A nanobody against Paulinella YrbA

How does a protein grip a surface that is both charged and oily? The site on YrbA from Paulinella sets lysine and arginine among nonpolar side chains, across a helix and a neighboring strand. Covering the nonpolar parts can favor binding, but any polar group stripped of water needs a new partner.

The target sequence is MMSFQQIYQAICTLIPDAIIEIEDLTGTGDHISVQVISSTFTGLSRVKQHKLIYESLKKELTGGTIHAVVLNTKAL

The starting nanobody is QVQLVESGGGLVQAGGSLRLSCAASGRTSSIKPTGWFRQAPGKEREFVAVVIGEGIMLDYAHSVKGRFTISRDNAKNTVYLQMNSLKPEDTAVYYCAVDEDFSYDDGWDYWGQGTQVTVSS

In silico complex, binder last:
């Protein structure tokens, strides 16, 4: 089972200044909300911001129990 | 070449539900962004929802969070938009789109023809 700390660390590896909040949307641990705030997002479209987070997390998500990640990204 | 066909639109009373489908033919990757947009008369087209990856990563416009759910059936190469608790302000032509190269340039490469959703009060 992937922990929130693993998600946090994976995002920070590619986005070192990220401010991250993670919420369990359903109480079951498999449907989460991830908010990421970073200056790295400045000038990037919504999809490009999501691409960075996808690249950060794709390995951790591939074999885990997380079924959905609802993203919220914000430039600093 | 990719072709996108929307379906599932129609007339529904406020508080009702509809499920839109976006069927893709051609070669689309499960990791390509597929999204829904809508355009009401006299307004600019606006973002509604997007799904990325094998259907795992999602985002929504603030106005539809909690009411709409986007999902992807990778085997059928189809993306769905489940719309619940519909409001008259959701009335619009709904379009699906694919960003084939997942690029940094904001382009959406393929668009469907649109499906009309009308929500009466």
């Amino acid at each position: 089972m992937m922990s929130f700390q693993q998600i946090y660390q994976a995002i920070c590896t590619l986005i070192p200044d990220a401010i991250i909040e993670i919420e369990d949307l359903t109480g079951t641990g498999d449907h989460i909300s991830v908010q990421v705030i970073s200056s790295t997002f400045t000038g990037l479209s919504r999809v490009k911001q999501h691409k960075l987070i996808y690249e950060s997390l794709k390995k951790e998500l591939t074999g885990g129990t997380i079924h959905a990640v609802v993203l919220n990204t914000k430039a600093l | 070449q990719v072709q996108l066909v929307e379906s599932g639109g129609g007339l529904v009373q406020a508080g009702g539900s509809l499920r839109l489908s976006c069927a893709a033919s051609g070669r689309t990757s499960s990791i390509k962004p597929t999204g829904w947009f809508r355009q009401a008369p006299g307004k600019e087209r606006e973002f509604v929802a997007v799904v990325i990856g094998e259907g795992i990563m999602l985002d929504y416009a603030h106005s539809v969070k909690g009411r709409f759910t986007i999902s992807r059936d990778n085997a059928k190469n189809t993306v769905y938009l489940q719309m619940n608790s519909l409001k008259p302000e959701d009335t619009a032509v709904y379009y699906c789109a694919v960003d084939e190269d997942f690029s940094y340039d904001d382009g959406w490469d393929y668009w469907g023809q649109g499906t009309q959703v009308t929500v009466s009060s």

All structures here are computed, and each effect on binding is a judgment based on a model's rating of the predicted interface, with nothing measured. Residues are numbered sequentially along each chain, not by an antibody scheme. Each round mutates the best nanobody so far, called the reference, and is compared with it.

What does threonine in place of Leu58 do in the nanobody's CDR2 loop? The starting design has no reliable docking position, so the leucine has no known partner. The mutant is less likely to bind, by the model. It does not dock convincingly either, leaving no contacts to explain the difference.

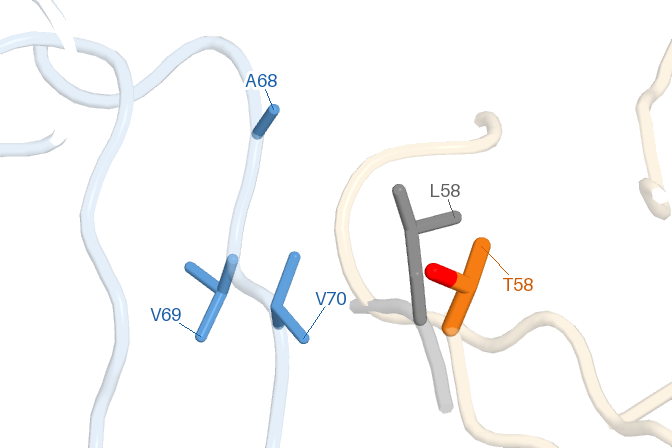
Threonine in place of Leu58 near target Ala68, Val69 and Val70, with the old side chain gray, the new one orange and target residues blue, as in all the close-ups. In every panel, a dashed line is a polar contact in that particular model; only those that persist from model to model count as bonds in the text.

What about proline in place of Ile31, asparagine in place of Asp59, and tyrosine in place of both Asp99 and Asp106? None of the old residues has an established contact. The model finds binding less likely. Three negative charges disappear, which might matter against a basic surface, but the placement is still too uncertain to say.

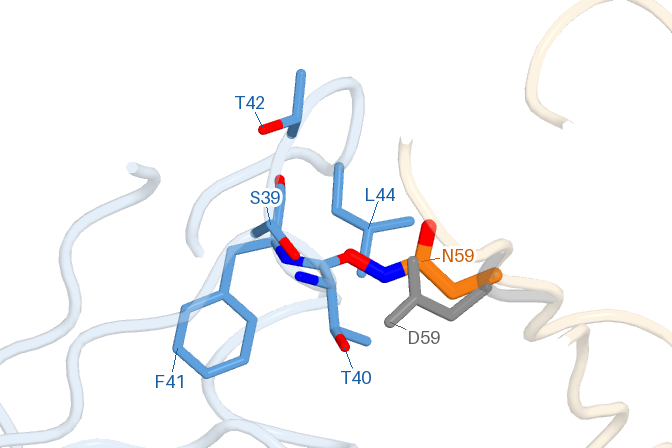
Asparagine in place of Asp59 near target Ser39, Thr40, Phe41, Thr42 and Leu44, with the old binder laid onto the new pose.

How does the nanobody fare with phenylalanine in place of Gly53, tyrosine in place of Met57, valine in place of Leu58 and leucine in place of Tyr104? Their starting partners are likewise unknown. This version too is less likely to bind, by the model. Adding aromatic rings to CDR2 in this combination yields no trustworthy complex.

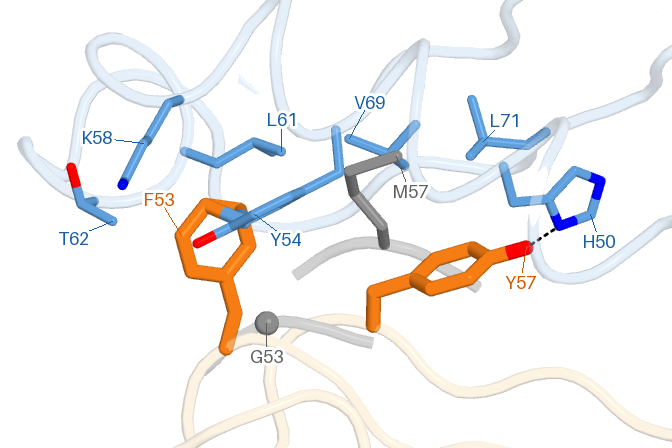
Tyrosine in place of Met57 and phenylalanine in place of Gly53, with target His50, Tyr54, Leu61, Val69 and Leu71.

What follows from phenylalanine in place of Ile31, valine in place of both Gly53 and Tyr104, and leucine in place of Phe102? Again there are no known contacts to lose. The predicted chance of binding falls. These nonpolar mutations leave the docking unresolved, and the starting design remains the reference.

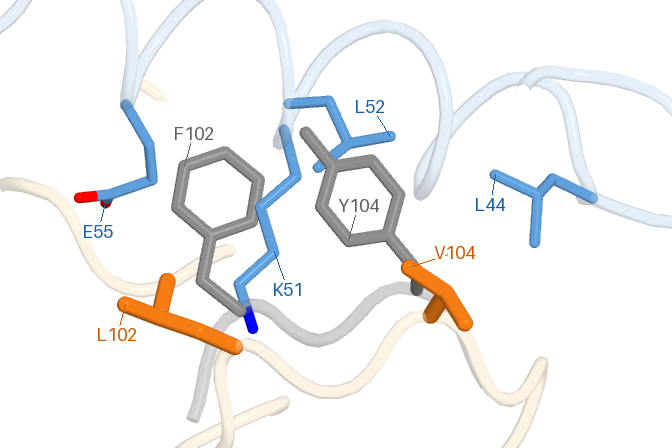
Valine in place of Tyr104 and leucine in place of Phe102 near target Leu44, Lys51, Leu52 and Glu55, with the old binder laid onto the new pose.

What happens with methionine in place of Pro33, threonine in place of Asp99, and glutamate in place of both Asp59 and Gly107? The old residues have no defined partners. By the model, this design is more likely to bind, and it becomes the reference. A definite complex appears, with Met33 against target Val47 and His50. Glu59 forms a salt bridge with target Arg46, hydrogen-bonds to His50 and the Thr73 backbone, and rests on Leu71. Thr99 and Glu107 make no consistent contact. Glu59 looks like an anchor, though this round cannot divide the credit.

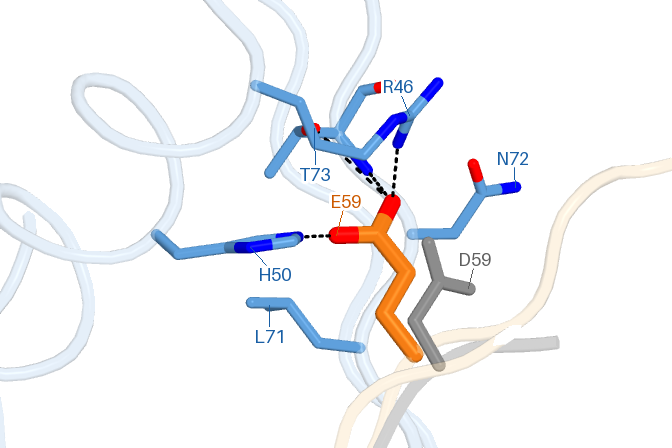
Glutamate in place of Asp59, with target Arg46, His50, Leu71, Asn72 and Thr73.

What is the effect of asparagine in place of Trp108, a CDR3 residue lying against target Val47? Binding becomes more likely in the model, and the mutation is kept. Asparagine still touches Val47, which the nanobody's framework Phe37 now reaches too. The binder's Asp105 gains a salt bridge with target Lys51, and its Glu59 meets target Asn72. Removing the bulky ring may let the surfaces settle closer.

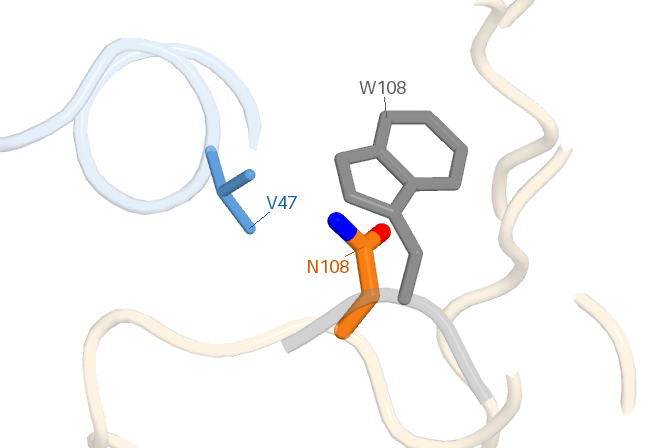
Asparagine in place of Trp108, beside target Val47.

How does threonine in place of Leu58 behave in this background? The leucine now touches target Val70, while its backbone hydrogen-bonds to the backbone of target Val69 and Leu71. The model rates the mutant more likely to bind, making it the reference. The backbone bonds persist, although the Val70 contact goes and binder Met57 leaves target Leu61. Threonine's preference for extended strands may support this pairing. The same mutation hurt in the first round, so its value seems to depend on an interface already being there.

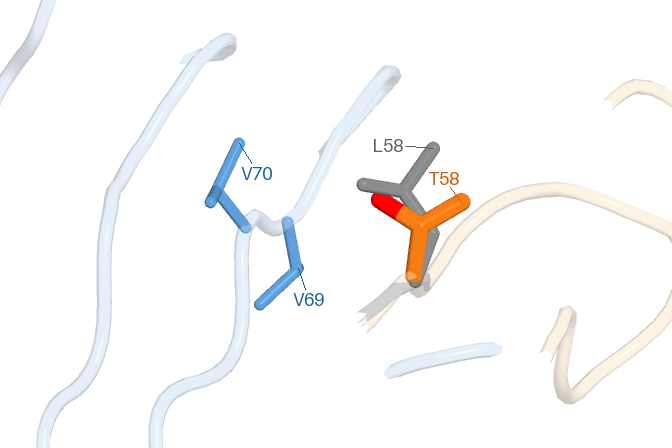
Threonine in place of Leu58, beside target Val69 and Val70.

What does leucine in place of Glu59 do? The glutamate pairs with target Arg46, hydrogen-bonds to His50 and Thr73, and lies along Leu71 and Asn72. The design is far less likely to bind, by the model, and no dependable complex survives. Leucine has similar bulk but neither charge nor hydrogen-bonding groups, so the carboxylate is probably what secures this spot.

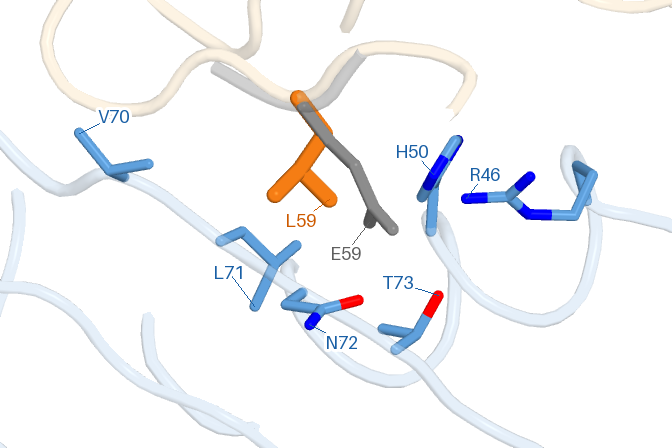
Leucine in place of Glu59 with target Arg46, His50, Leu71 and Thr73, the variant laid onto the earlier design's pose.

And leucine in place of Thr99, a CDR3 residue that only grazes target Val47 and Lys51? The computed likelihood of binding drops sharply, and the docking again becomes uncertain. Such light contacts do not explain the loss. A larger side chain may crowd the interface or distort the base of the loop.

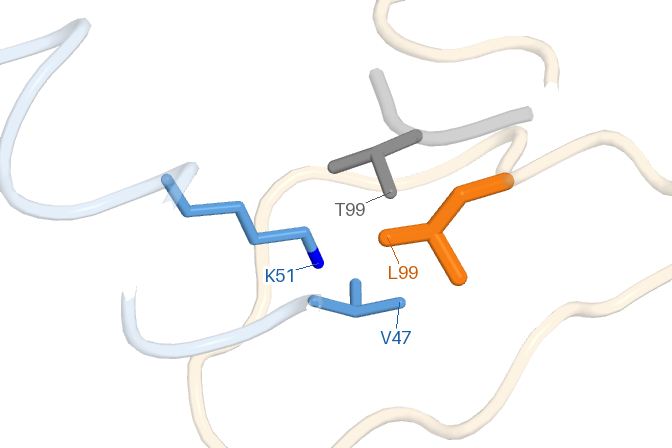
Leucine in place of Thr99, with target Val47 and Lys51.

What about aspartate in place of Glu59, the same charge on a shorter arm? The glutamate spans target Arg46, His50 and the strand from Leu71 to Thr73. The model makes this mutant less likely to bind. Aspartate keeps Arg46, His50 and Leu71 but misses Asn72 and Thr73. Elsewhere, binder Met57 regains target Leu61 and binder Asn108 loses target Val47. Reach appears to matter as well as charge, and Glu59 stays.

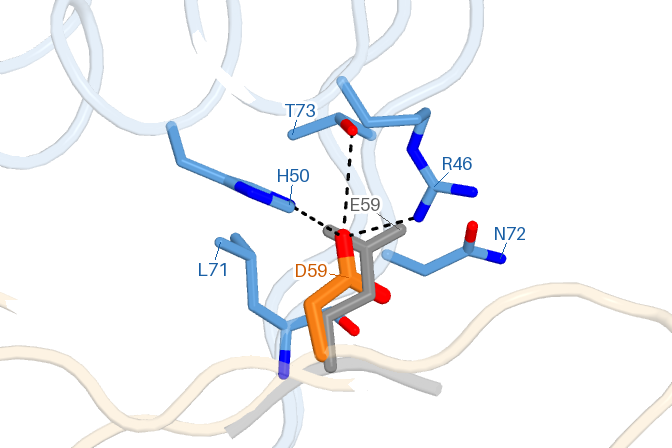
Aspartate in place of Glu59, with target Arg46, His50, Leu71, Asn72 and Thr73.

What comes of alanine in place of Gly53, which just brushes target Tyr54 from CDR2? This nanobody is more likely to bind, by the model, and takes over as the reference. The added methyl group nestles against target Tyr54 and Leu61, and binder Met57 returns to Leu61. It plausibly fills a small nonpolar gap. Phenylalanine and valine were tried here only amid other mutations in undocked designs, so they do not establish a size limit.

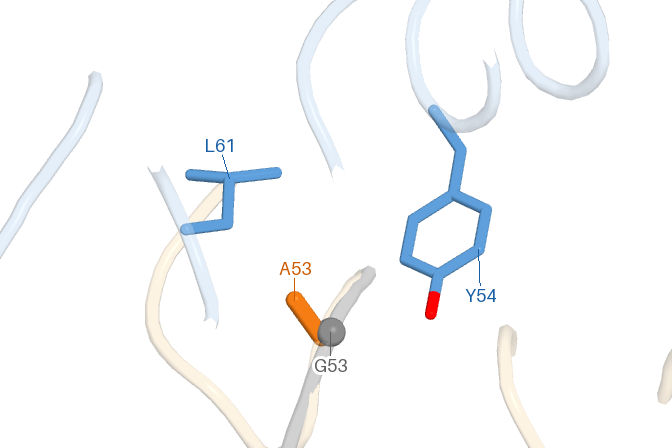
Alanine in place of Gly53, with target Tyr54 and Leu61.

What does histidine in place of Asp101 do, at a CDR3 position with no lasting target contact? Binding is much less likely, according to the model. Histidine finds no partner either, and binder Asn108 slips off target Val47. Direct contacts hardly account for this, but the lost negative charge may have helped attract the target's lysines or shape the loop.

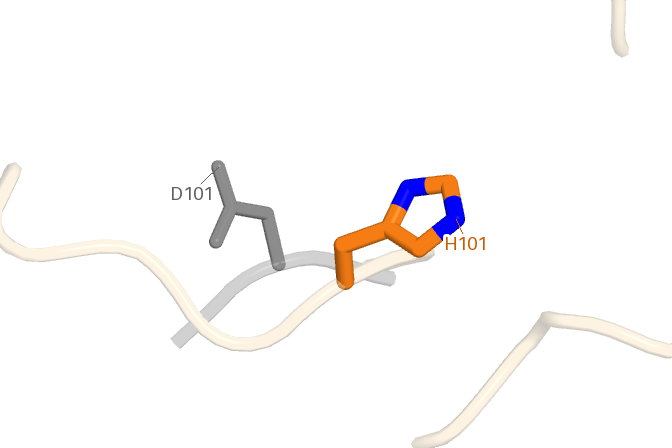
Histidine in place of Asp101, with no target residue close enough to be drawn.

How about aspartate in place of Tyr104, whose backbone hydrogen-bonds to target Lys48? The model finds binding about as likely as before, and the reference stands. The bond remains, though binder Ile56 loses touch with target Ile66. A bond made by the backbone can outlast a change of side chain, and the ring seems dispensable.

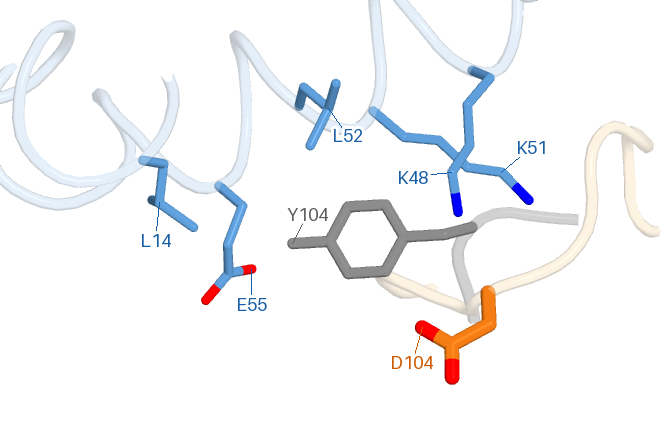
Aspartate in place of Tyr104, with target Leu14, Lys48, Lys51, Leu52 and Glu55.

What happens to CDR3 with isoleucine in place of Thr99, threonine in place of Ser103, arginine in place of Tyr104 and glutamate in place of Asp105? On the target, Thr99 touches Lys51, Ser103 skims it, Asp105 holds it by a salt bridge and a backbone hydrogen bond, and Tyr104 bonds to Lys48. The result is far less likely to bind, by the model. Ile99 meets target Val47, but the other three lose steady contact. Binder Ile56, Glu107 and Asn108 also shed contacts. Arginine near lysines and extra bulk at position 99 are both suspects, and neither is isolated.

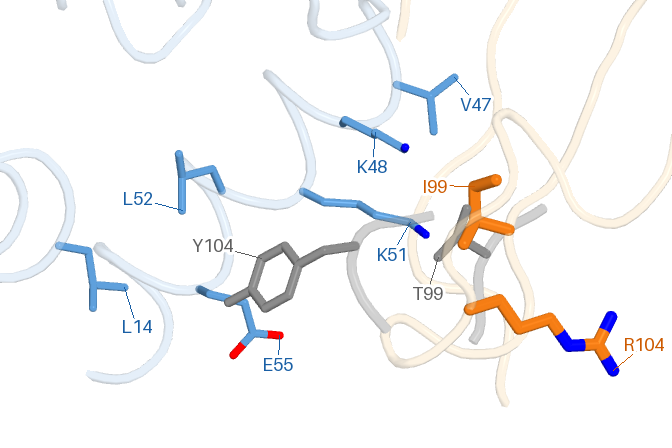
Isoleucine in place of Thr99 and arginine in place of Tyr104, with target Val47, Lys48, Lys51 and Glu55.

What if CDR2 takes glycine in place of Ala53, valine in place of Ile56, leucine in place of Thr58 and aspartate in place of Glu59? On the target, Ala53 covers Tyr54 and Leu61, Ile56 touches Leu61 and Ile66, Ile56 and Thr58 pair with the strand, and Glu59 links Arg46, His50 and Thr73. The modelled chance of binding falls steeply. Val56 keeps its contacts and the strand pairing holds, but Gly53 loses Leu61 and Asp59 loses Thr73. Binder Thr99 and Asn108 also come away from the target. Glycine, leucine and aspartate each did worse in single comparisons, so their costs may add up.

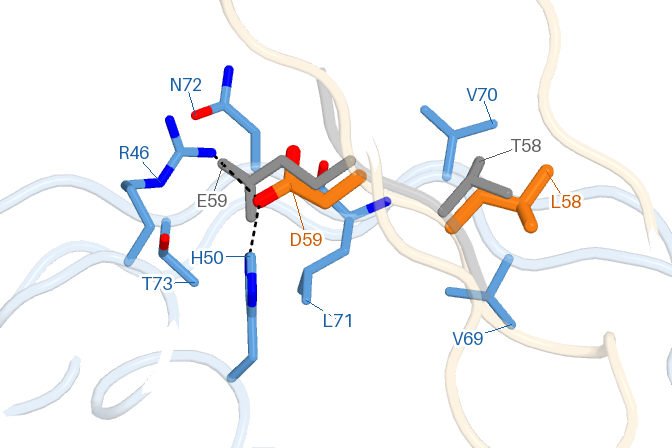
Aspartate in place of Glu59 and leucine in place of Thr58, with target Arg46, His50 and Val69 to Thr73.

What does tyrosine in place of Phe102 change, where the CDR3 ring lies on target Lys51 and Glu55? By the model, the likelihood of binding is essentially unchanged, so phenylalanine stays. Tyrosine makes no persistent contact, and binder Ile56 parts from target Ile66. Those contacts apparently contribute little.

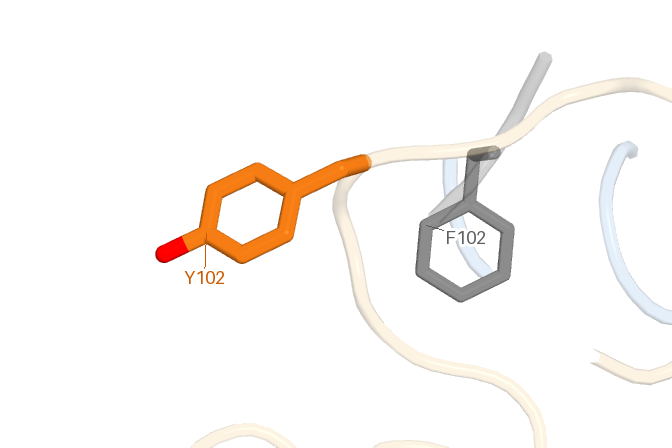
Tyrosine in place of Phe102, with the old binder laid onto the new pose and no target residue close enough to be drawn.

What is the effect of glutamate in place of both Lys32 and Asp105, aspartate in place of Ile56 and serine in place of Thr58? Lys32 lies on target Tyr54, Asp105 pairs with target Lys51, Ile56 touches target Leu61 and Ile66, and both Ile56 and Thr58 bond to the target strand. The model judges this design much less likely to bind and cannot place it reliably. Putting a charge against the nonpolar patch at position 56 is a plausible cause, though the other mutations may share the blame.

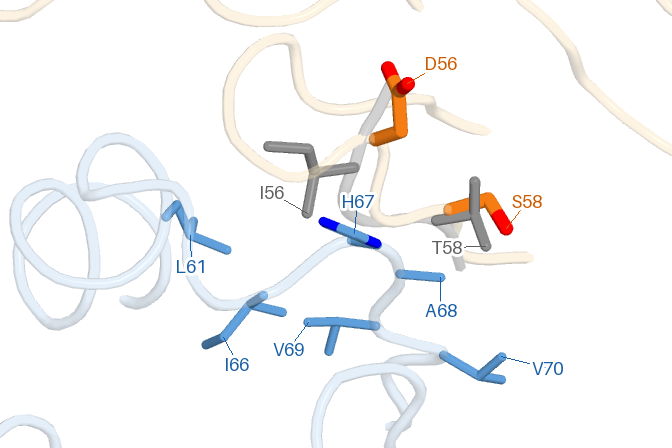
Aspartate in place of Ile56 and serine in place of Thr58 with target Leu61, Ile66, Val69 and Val70, the variant laid onto the earlier design's pose.

What about aspartate in place of both Ser29 and Tyr104, arginine in place of Lys32 and glutamate in place of Asp101? Ser29 and Asp101 have no steady partners, Lys32 rests on target Tyr54, and Tyr104 bonds through its backbone to target Lys48. This combination is more likely to bind, by the model, and becomes the reference. Glu101 gains a hydrogen bond to target Tyr54 and a salt bridge with target Lys58. Arg32 and Asp104 preserve the old contacts, Asp29 makes none, and binder Ile56 loses target Ile66. Glutamate's longer reach is an appealing explanation, but it is not tested alone.

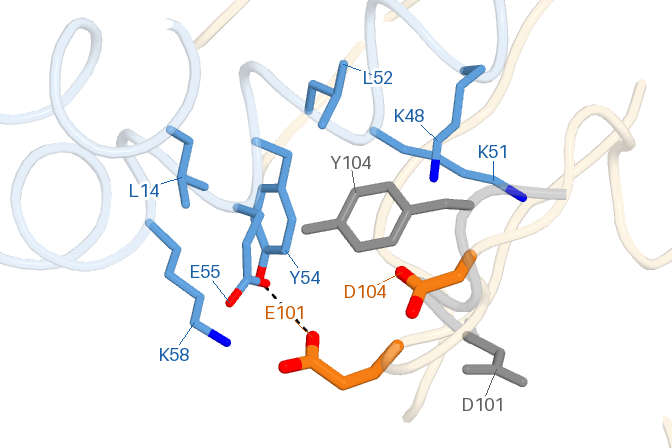
Aspartate in place of Tyr104 and glutamate in place of Asp101, with target Lys48, Lys51, Tyr54 and Lys58.

What does leucine in place of Asn108 do, where the asparagine touches target Val47? Binding becomes far less likely, by the model. Leucine still meets Val47, but binder Glu101 loses its hydrogen bond to target Tyr54, and the backbone of binder Asp106 loses its bond to target Ser45. Since tryptophan also does worse than asparagine, a small polar residue may help CDR3 hold its shape.

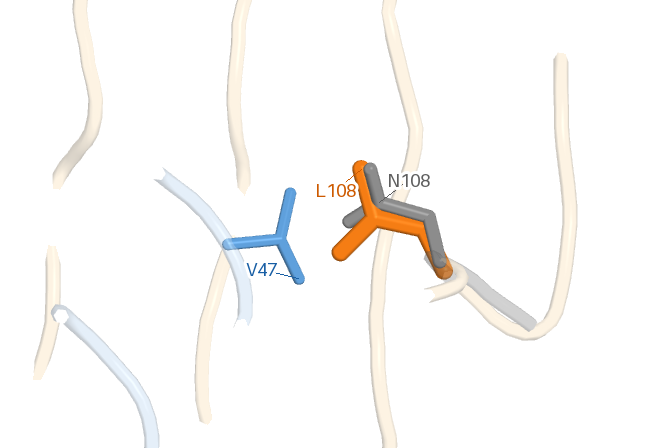
Leucine in place of Asn108, beside target Val47.

The best design overall comes from round eighteen. It has a confidently predicted interface and is far more likely to bind than the start, by the model. Its sequence is QVQLVESGGGLVQAGGSLRLSCAASGRTDSIRMTGWFRQAPGKEREFVAVVIAEGIMTEYAHSVKGRFTISRDNAKNTVYLQMNSLKPEDTAVYYCAVTEEFSDDDENDYWGQGTQVTVSS

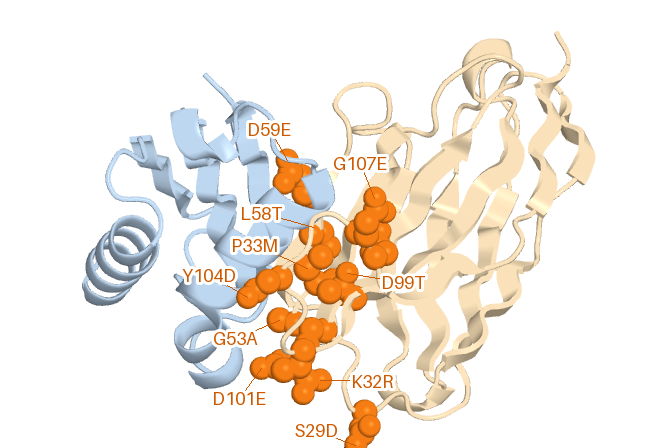
The whole final complex, with the target pale blue, the binder pale orange and side chains that differ from the start as orange spheres.

So what does this target want from a binder? The predictions favor a CDR2 that pairs backbone to backbone with target Val69 and Leu71, with threonine at binder position 58. Beside it, glutamate at 59 has both the charge and the length to join target Arg46, His50 and Thr73. Alanine at 53, along with Ile52, Ile56 and Met57, covers the patch around target Tyr54 and Leu61. Binder Met33, Phe37 and Phe47 lie against the helix from target Arg46 to Lys51.

In CDR3, the predictions favor acids facing the lysines, with Glu101 at target Lys58 and Asp105 at target Lys51, and small polar residues at 99 and 108. Positions 102 and 104 tolerate the single mutations tried. The model disfavors shortening Glu59 or making it nonpolar, histidine at 101, leucine at 99 or 108 and, less certainly, a charge at 56.